User: A glycine sits just past the end of a helix in my target, a DUF721 domain-containing protein from an Ignavibacteria bacterium. I have an antibody Fv aimed there.

Target: MSTDIKSLSQILNDVLNKYELNEIVEKNLLIEKFKEVVGEQIAKQVEFKNFEKGILTIEVESSSWKNEIFLLREQIIEKINNAFGKQIVKELKIL

Starting Fv: VH: EVQLQQSGAELVKPGASVKLSCKASGYTFTDYYMHWVKQRPGRGLEWIGRIDPEDGETKYNEKFKSKATLTVDKPSSTAYMQLSSLTSEDSAVYYCARIIIDDHSPSLYWGQGTTLTVSS VL: QAVVTQESALTTSPGETVTLTCRSSTGAVEDFHFANWVQEKPDHLFTGLIGGTSNRVPGVPARFSGSLIGNKAALTITGAQTEDEAIYFCALLGNPNWVFGGGTKLTVL

Reply: That is Gly85, in a loop with Lys86 and Gln87. The site also spans helical residues from Glu74 to Phe84, plus Lys33, Glu36 and Val37. Antibody residues are marked HC (heavy chain) or LC (light chain) and numbered sequentially along each chain; unmarked residues are the target's. All structures and effects of changes here are inferred by computation, not measured.

User: LC Leu93, in CDR3, rests against Lys79 and Asn82. Should I expect LC Leu93 to Ser to leave binding intact, or change it?

Reply: Change it, for the better, in the prediction. The serine makes a backbone hydrogen bond with Lys79, and LC Asn97 gains a hydrogen bond to Glu78. A small polar residue probably suits these polar surroundings. It is carried forward.

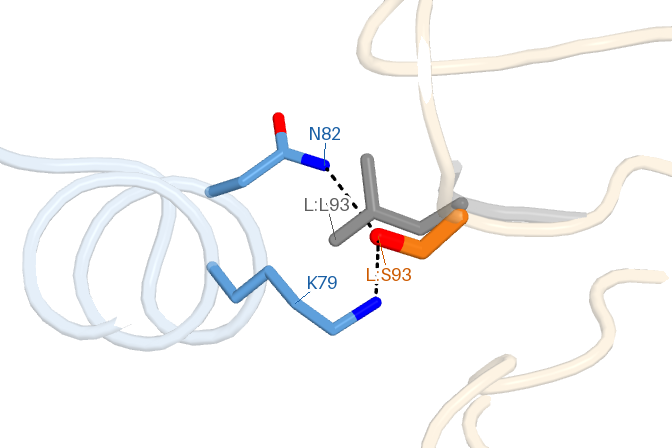
LC Leu93 to Ser beside Lys79 and Asn82, with the old side chain gray, the new one orange and target residues blue. Dashes in these pictures mark polar contacts in a single prediction; the text follows the consensus of the predictions, so the two can differ.

User: LC Asn97 hydrogen-bonds to Glu78 and Asn82. Is the LC Asn97 to His variant worth pursuing?

Reply: No, it is predicted to bind worse than the best design so far. Histidine keeps no steady contact, perhaps because its ring cannot reproduce the amide's bonding geometry.

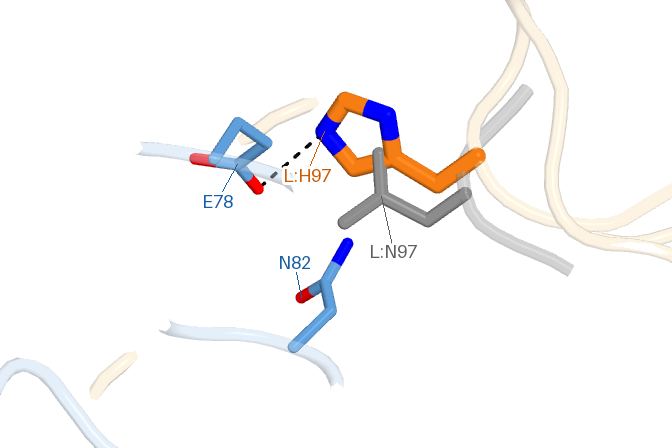
LC Asn97 to His, with Glu78 and Asn82.

User: HC Glu57, in CDR2, hydrogen-bonds to Gln87. Is complex formation favored or disfavored by HC Glu57 to Phe?

Reply: Disfavored, as modelled. Phenylalanine has no lasting contact, and LC Asn97 loses Glu78. The ring offers no hydrogen-bond partner for Gln87, a likely cause.

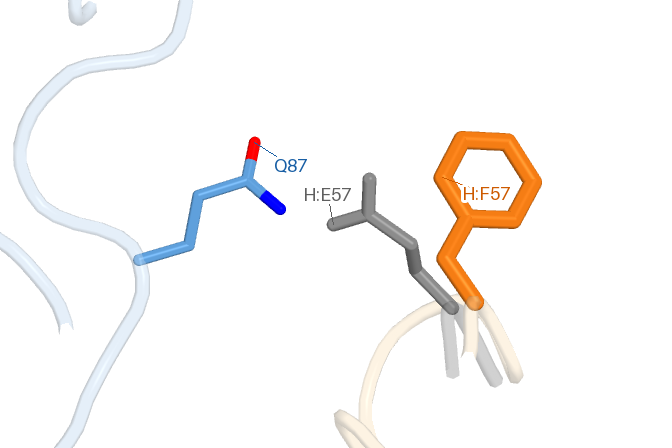
HC Glu57 to Phe near Gln87.

User: HC Ile99 grazes Asn82 and Gly85, while LC Phe32 lies against Val37 and bonds through backbone to Lys79. Would skipping the combination of HC Glu57 to Tyr, HC Ile99 to Thr and LC Phe32 to Tyr mean missing a better binder?

Reply: No, predicted binding declines sharply. No reliable bound arrangement emerges, and this variant alone cannot say which change is responsible.

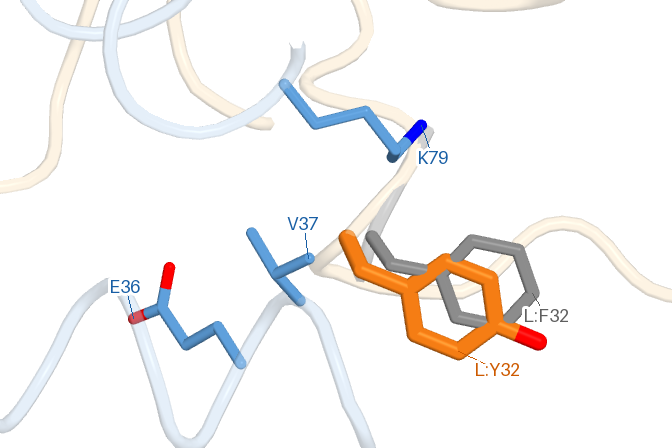
LC Phe32 to Tyr on the earlier design's pose, with Glu36, Val37 and Lys79.

User: LC Phe34, in CDR1, covers Lys33, Glu36, Val37 and Ala83. Does LC Phe34 to Lys push affinity up or down?

Reply: Down, by prediction. Lysine finds no steady partner, the antibody shifts, and contacts with Val37, Glu78 and Lys86 are lost elsewhere. This patch seems to want a broad nonpolar face.

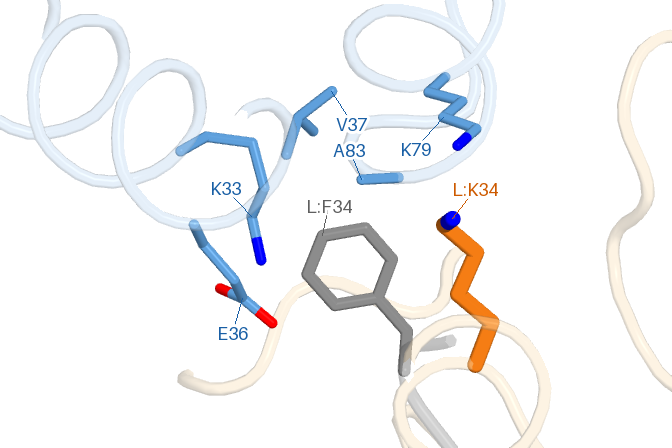
LC Phe34 to Lys, with Lys33, Glu36, Val37, Lys79 and Ala83.

User: Does LC Phe32 to Tyr alone, at that contact with Val37 and Lys79, weaken or tighten the interaction?

Reply: It is predicted to weaken it greatly, leaving no credible docking. The added hydroxyl may be hard to accommodate near Val37. This change could by itself account for the earlier triple's result.

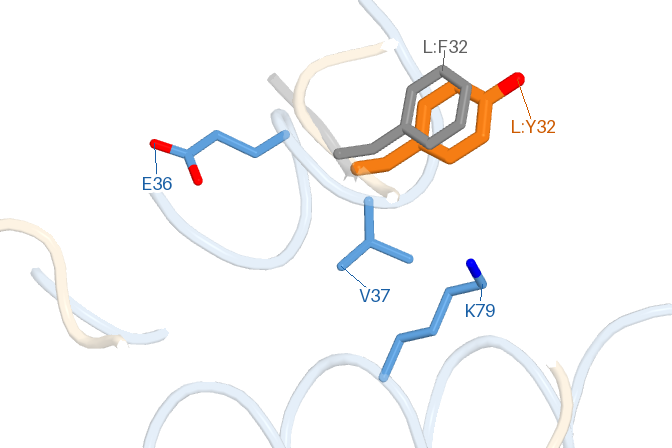
LC Phe32 to Tyr, with Glu36, Val37 and Lys79.

User: Should I expect LC Phe34 to Ile, on the patch around Val37, to preserve binding or alter it?

Reply: Expect it to worsen. Isoleucine only brushes Val37, Lys79 and Ala83, and HC Tyr32 leaves Lys86. Hydrophobicity apparently falls short without the ring's reach.

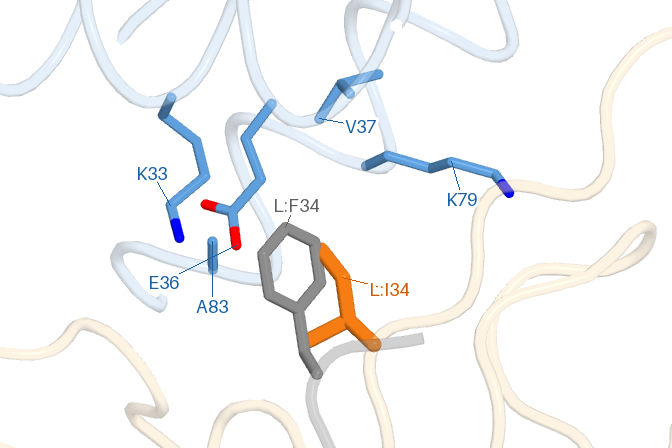
LC Phe34 to Ile, with Lys33, Glu36, Val37, Lys79 and Ala83.

User: HC His35 skims Asn82, HC Arg50 forms a salt bridge with Glu78, and LC Phe32 meets Val37. Is a variant with HC His35 to Ala, HC Arg50 to Asp and LC Phe32 to Leu worth pursuing?

Reply: No, modelled binding is far worse, with no dependable placement. Aspartate could repel Glu78 and leucine gives up the ring, but these effects cannot be separated.

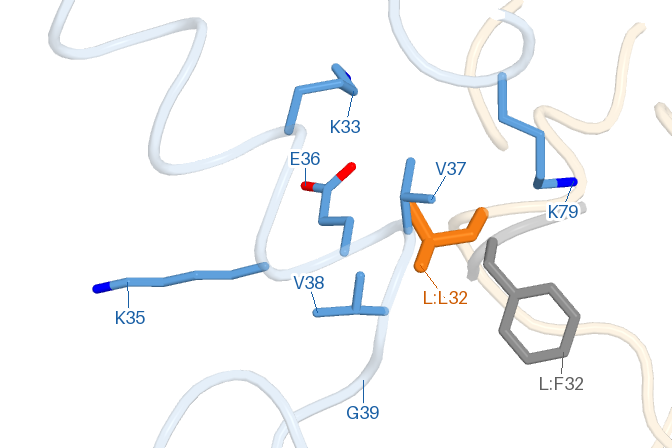
LC Phe32 to Leu on the earlier design's pose, with target residues including Glu36, Val37 and Lys79.

User: HC Asp31 just reaches Lys86, and HC Asp102 just reaches Ala83. HC Tyr33 lies across Asn81, Gly85, Lys86 and Gln87, bonding backbone to backbone with Gly85. Do HC Asp31 to Glu, HC Tyr33 to Phe and HC Asp102 to Leu together favor or disfavor the complex?

Reply: They strongly favor it in the prediction. Glutamate still only grazes Lys86, and phenylalanine keeps the tyrosine's contacts. Leucine nestles against Lys33, Ala83 and Phe84, with a backbone bond to Ala83. Replacing a charge on that largely nonpolar patch is a plausible explanation, though no change is isolated. All three are carried forward.

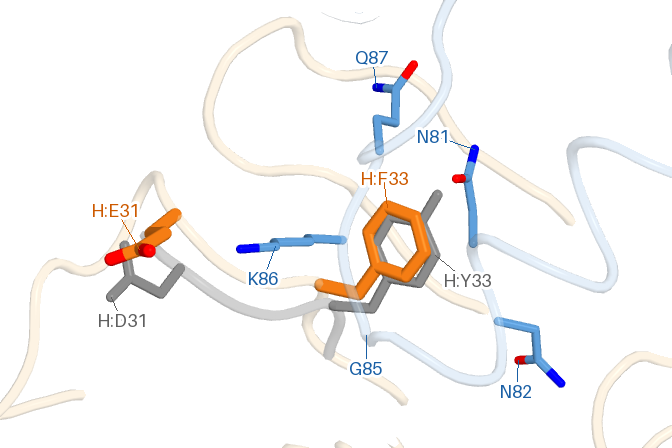
HC Tyr33 to Phe and HC Asp31 to Glu, with Asn81, Asn82, Gly85, Lys86 and Gln87.

User: HC Pro106, in CDR3, has no steady target contact. Would omitting HC Pro106 to Leu mean missing a better binder?

Reply: No, computed binding declines. Leucine makes no steady contact either, so contacts don't explain it. Proline may help shape the loop.

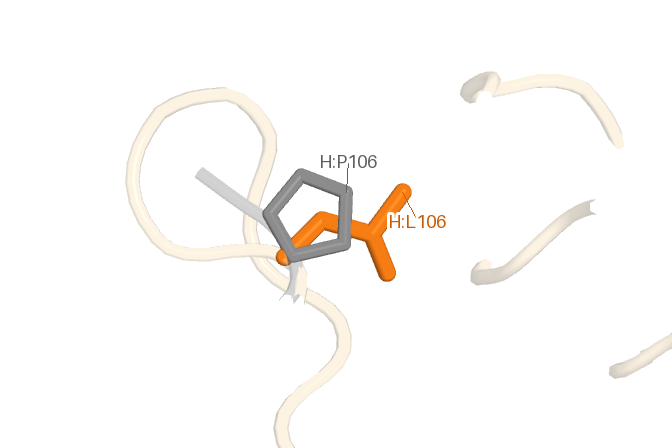
HC Pro106 to Leu, with no target residue close enough to draw.

User: LC Asn95 currently has no stable contact. What is your opinion of LC Asn95 to Ala: affinity up or down?

Reply: Up, as predicted. Alanine sits against Gln75, LC Gly94 gains a backbone bond to Asn82, and HC Lys59 forms a salt bridge with Glu78, although LC Asn97 loses hydrogen bonds. The smaller side chain may let the loop settle against the helix. It joins the best design so far.

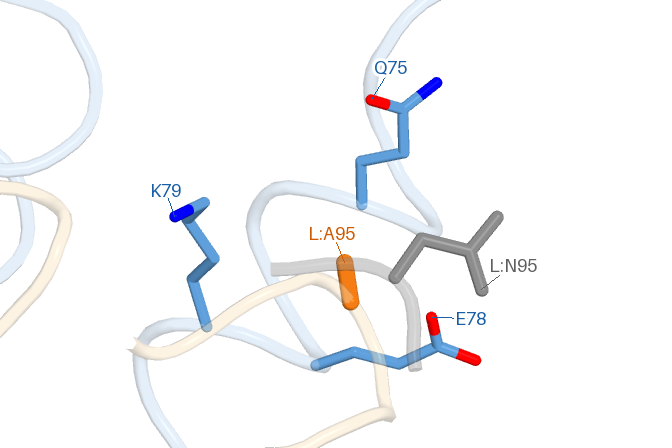
LC Asn95 to Ala, with Gln75, Glu78 and Lys79.

User: HC Glu31 now forms a salt bridge with Lys86, HC Phe33 covers the Gly85 loop, and LC Ser93 bonds to Lys79 and Asn82. Do HC Glu31 to Asp, HC Phe33 to Leu and LC Ser93 to Ile weaken or tighten the interaction?

Reply: They weaken it greatly, as modelled. Aspartate loses the salt bridge, leucine loses Asn81 and Gln87, and isoleucine trades hydrogen bonds for packing. Any of these could contribute.

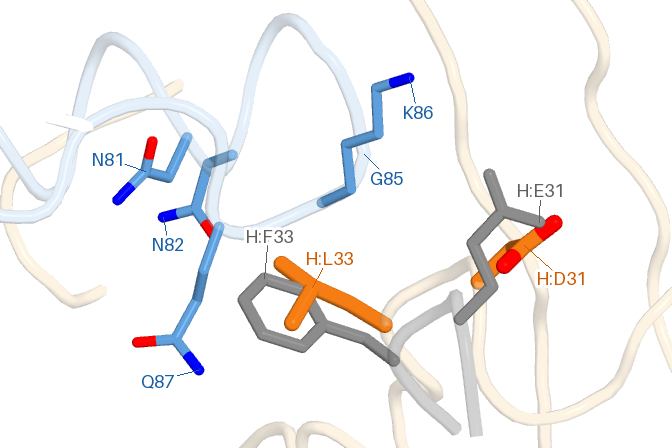
HC Phe33 to Leu and HC Glu31 to Asp, with Asn81, Asn82, Gly85, Lys86 and Gln87.

User: HC Ile99 only skims Asn82 and Gly85. Should I expect HC Ile99 to Val to leave binding intact, or change it?

Reply: Change it, much for the worse, by prediction. Valine skims the same residues, so the contacts offer no explanation. The missing carbon may support CDR3 internally.

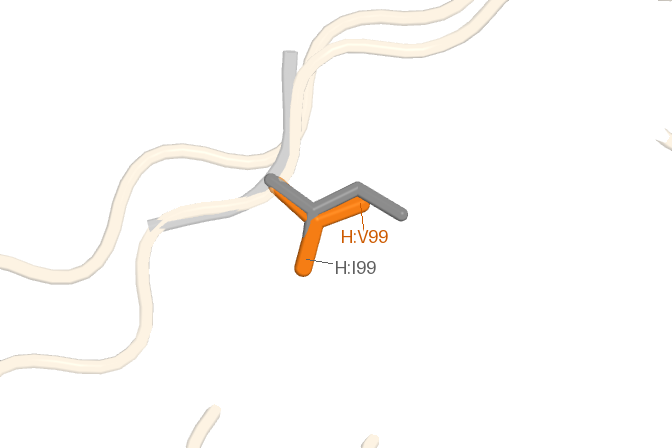
HC Ile99 to Val, with no target residue near enough to draw.

User: HC Ile101 presses on Ala83 and bonds to its backbone. Is HC Ile101 to Glu worth pursuing?

Reply: No, it is expected to bind far worse. Both Ala83 contacts persist, but the HC Lys59 salt bridge to Glu78 and LC backbone bonds to Lys79 and Asn82 disappear. A charge beside nonpolar Ala83 is probably costly.

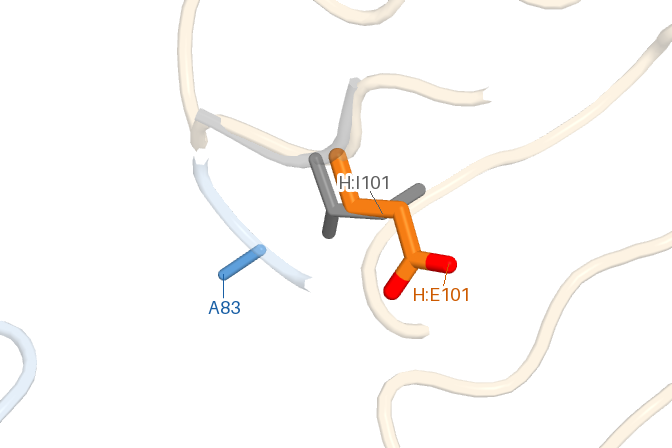
HC Ile101 to Glu beside Ala83.

User: HC Phe33 covers the Gly85 loop, HC Glu57 leans on Gln87, and LC Phe34 spans the Val37 patch. Is the complex favored or disfavored by HC Phe33 to Leu, HC Glu57 to Arg and LC Phe34 to Asn?

Reply: Strongly disfavored, in the prediction. Leucine again loses Asn81 and Gln87, arginine hardly reaches Gln87, and asparagine hydrogen-bonds to Lys33 and the Lys79 backbone. Those bonds seem not to repay the loss of two rings, though the changes aren't separated.

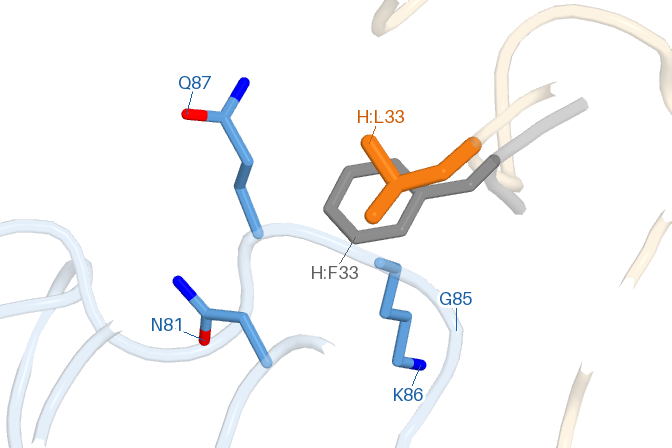
HC Phe33 to Leu, with Asn81, Gly85, Lys86 and Gln87.

User: Which design comes out best overall?

Reply: The one combining HC Asp31 to Glu, HC Tyr33 to Phe, HC Asp102 to Leu, LC Leu93 to Ser and LC Asn95 to Ala. It is predicted to bind far better than the start, with a confidently modelled interface.

Its sequence: VH: EVQLQQSGAELVKPGASVKLSCKASGYTFTEYFMHWVKQRPGRGLEWIGRIDPEDGETKYNEKFKSKATLTVDKPSSTAYMQLSSLTSEDSAVYYCARIIILDHSPSLYWGQGTTLTVSS VL: QAVVTQESALTTSPGETVTLTCRSSTGAVEDFHFANWVQEKPDHLFTGLIGGTSNRVPGVPARFSGSLIGNKAALTITGAQTEDEAIYFCALSGAPNWVFGGGTKLTVL

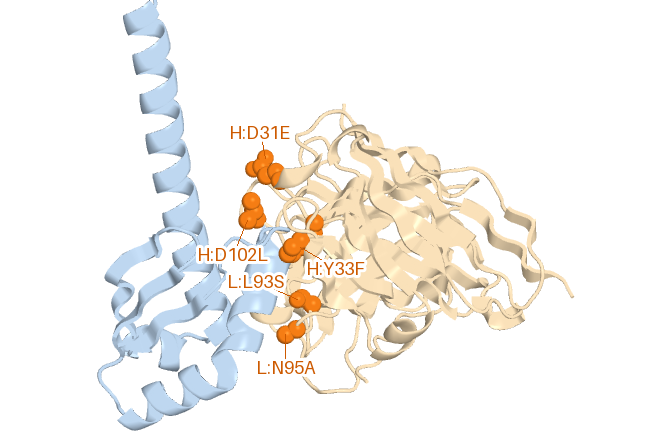
The final complex, with the target pale blue, the antibody pale orange and side chains differing from the start as orange spheres.

User: What does this target want from a binder?

Reply: The predictions favor phenylalanines at LC 32 and 34 over the Val37 patch, and an aromatic ring at HC 33 across the Gly85 loop. Beside Ala83 and Phe84 they favor nonpolar HC Ile101 and HC Leu102, the latter tested only in combination. Small LC Ser93 and LC Ala95 suit the helix from Gln75 to Asn82. Around the edges, HC Glu31 pairs with Lys86, HC Lys59 with Glu74 and Glu78, and acidic HC 52, 55 and 57 meet Gln87.

They disfavor a hydroxyl on the LC 32 ring, losing the LC 34 ring, a negative charge at HC 101, phenylalanine at HC 57 and histidine at LC 97. They also favor keeping HC Ile99 and HC Pro106, however little these touch the target.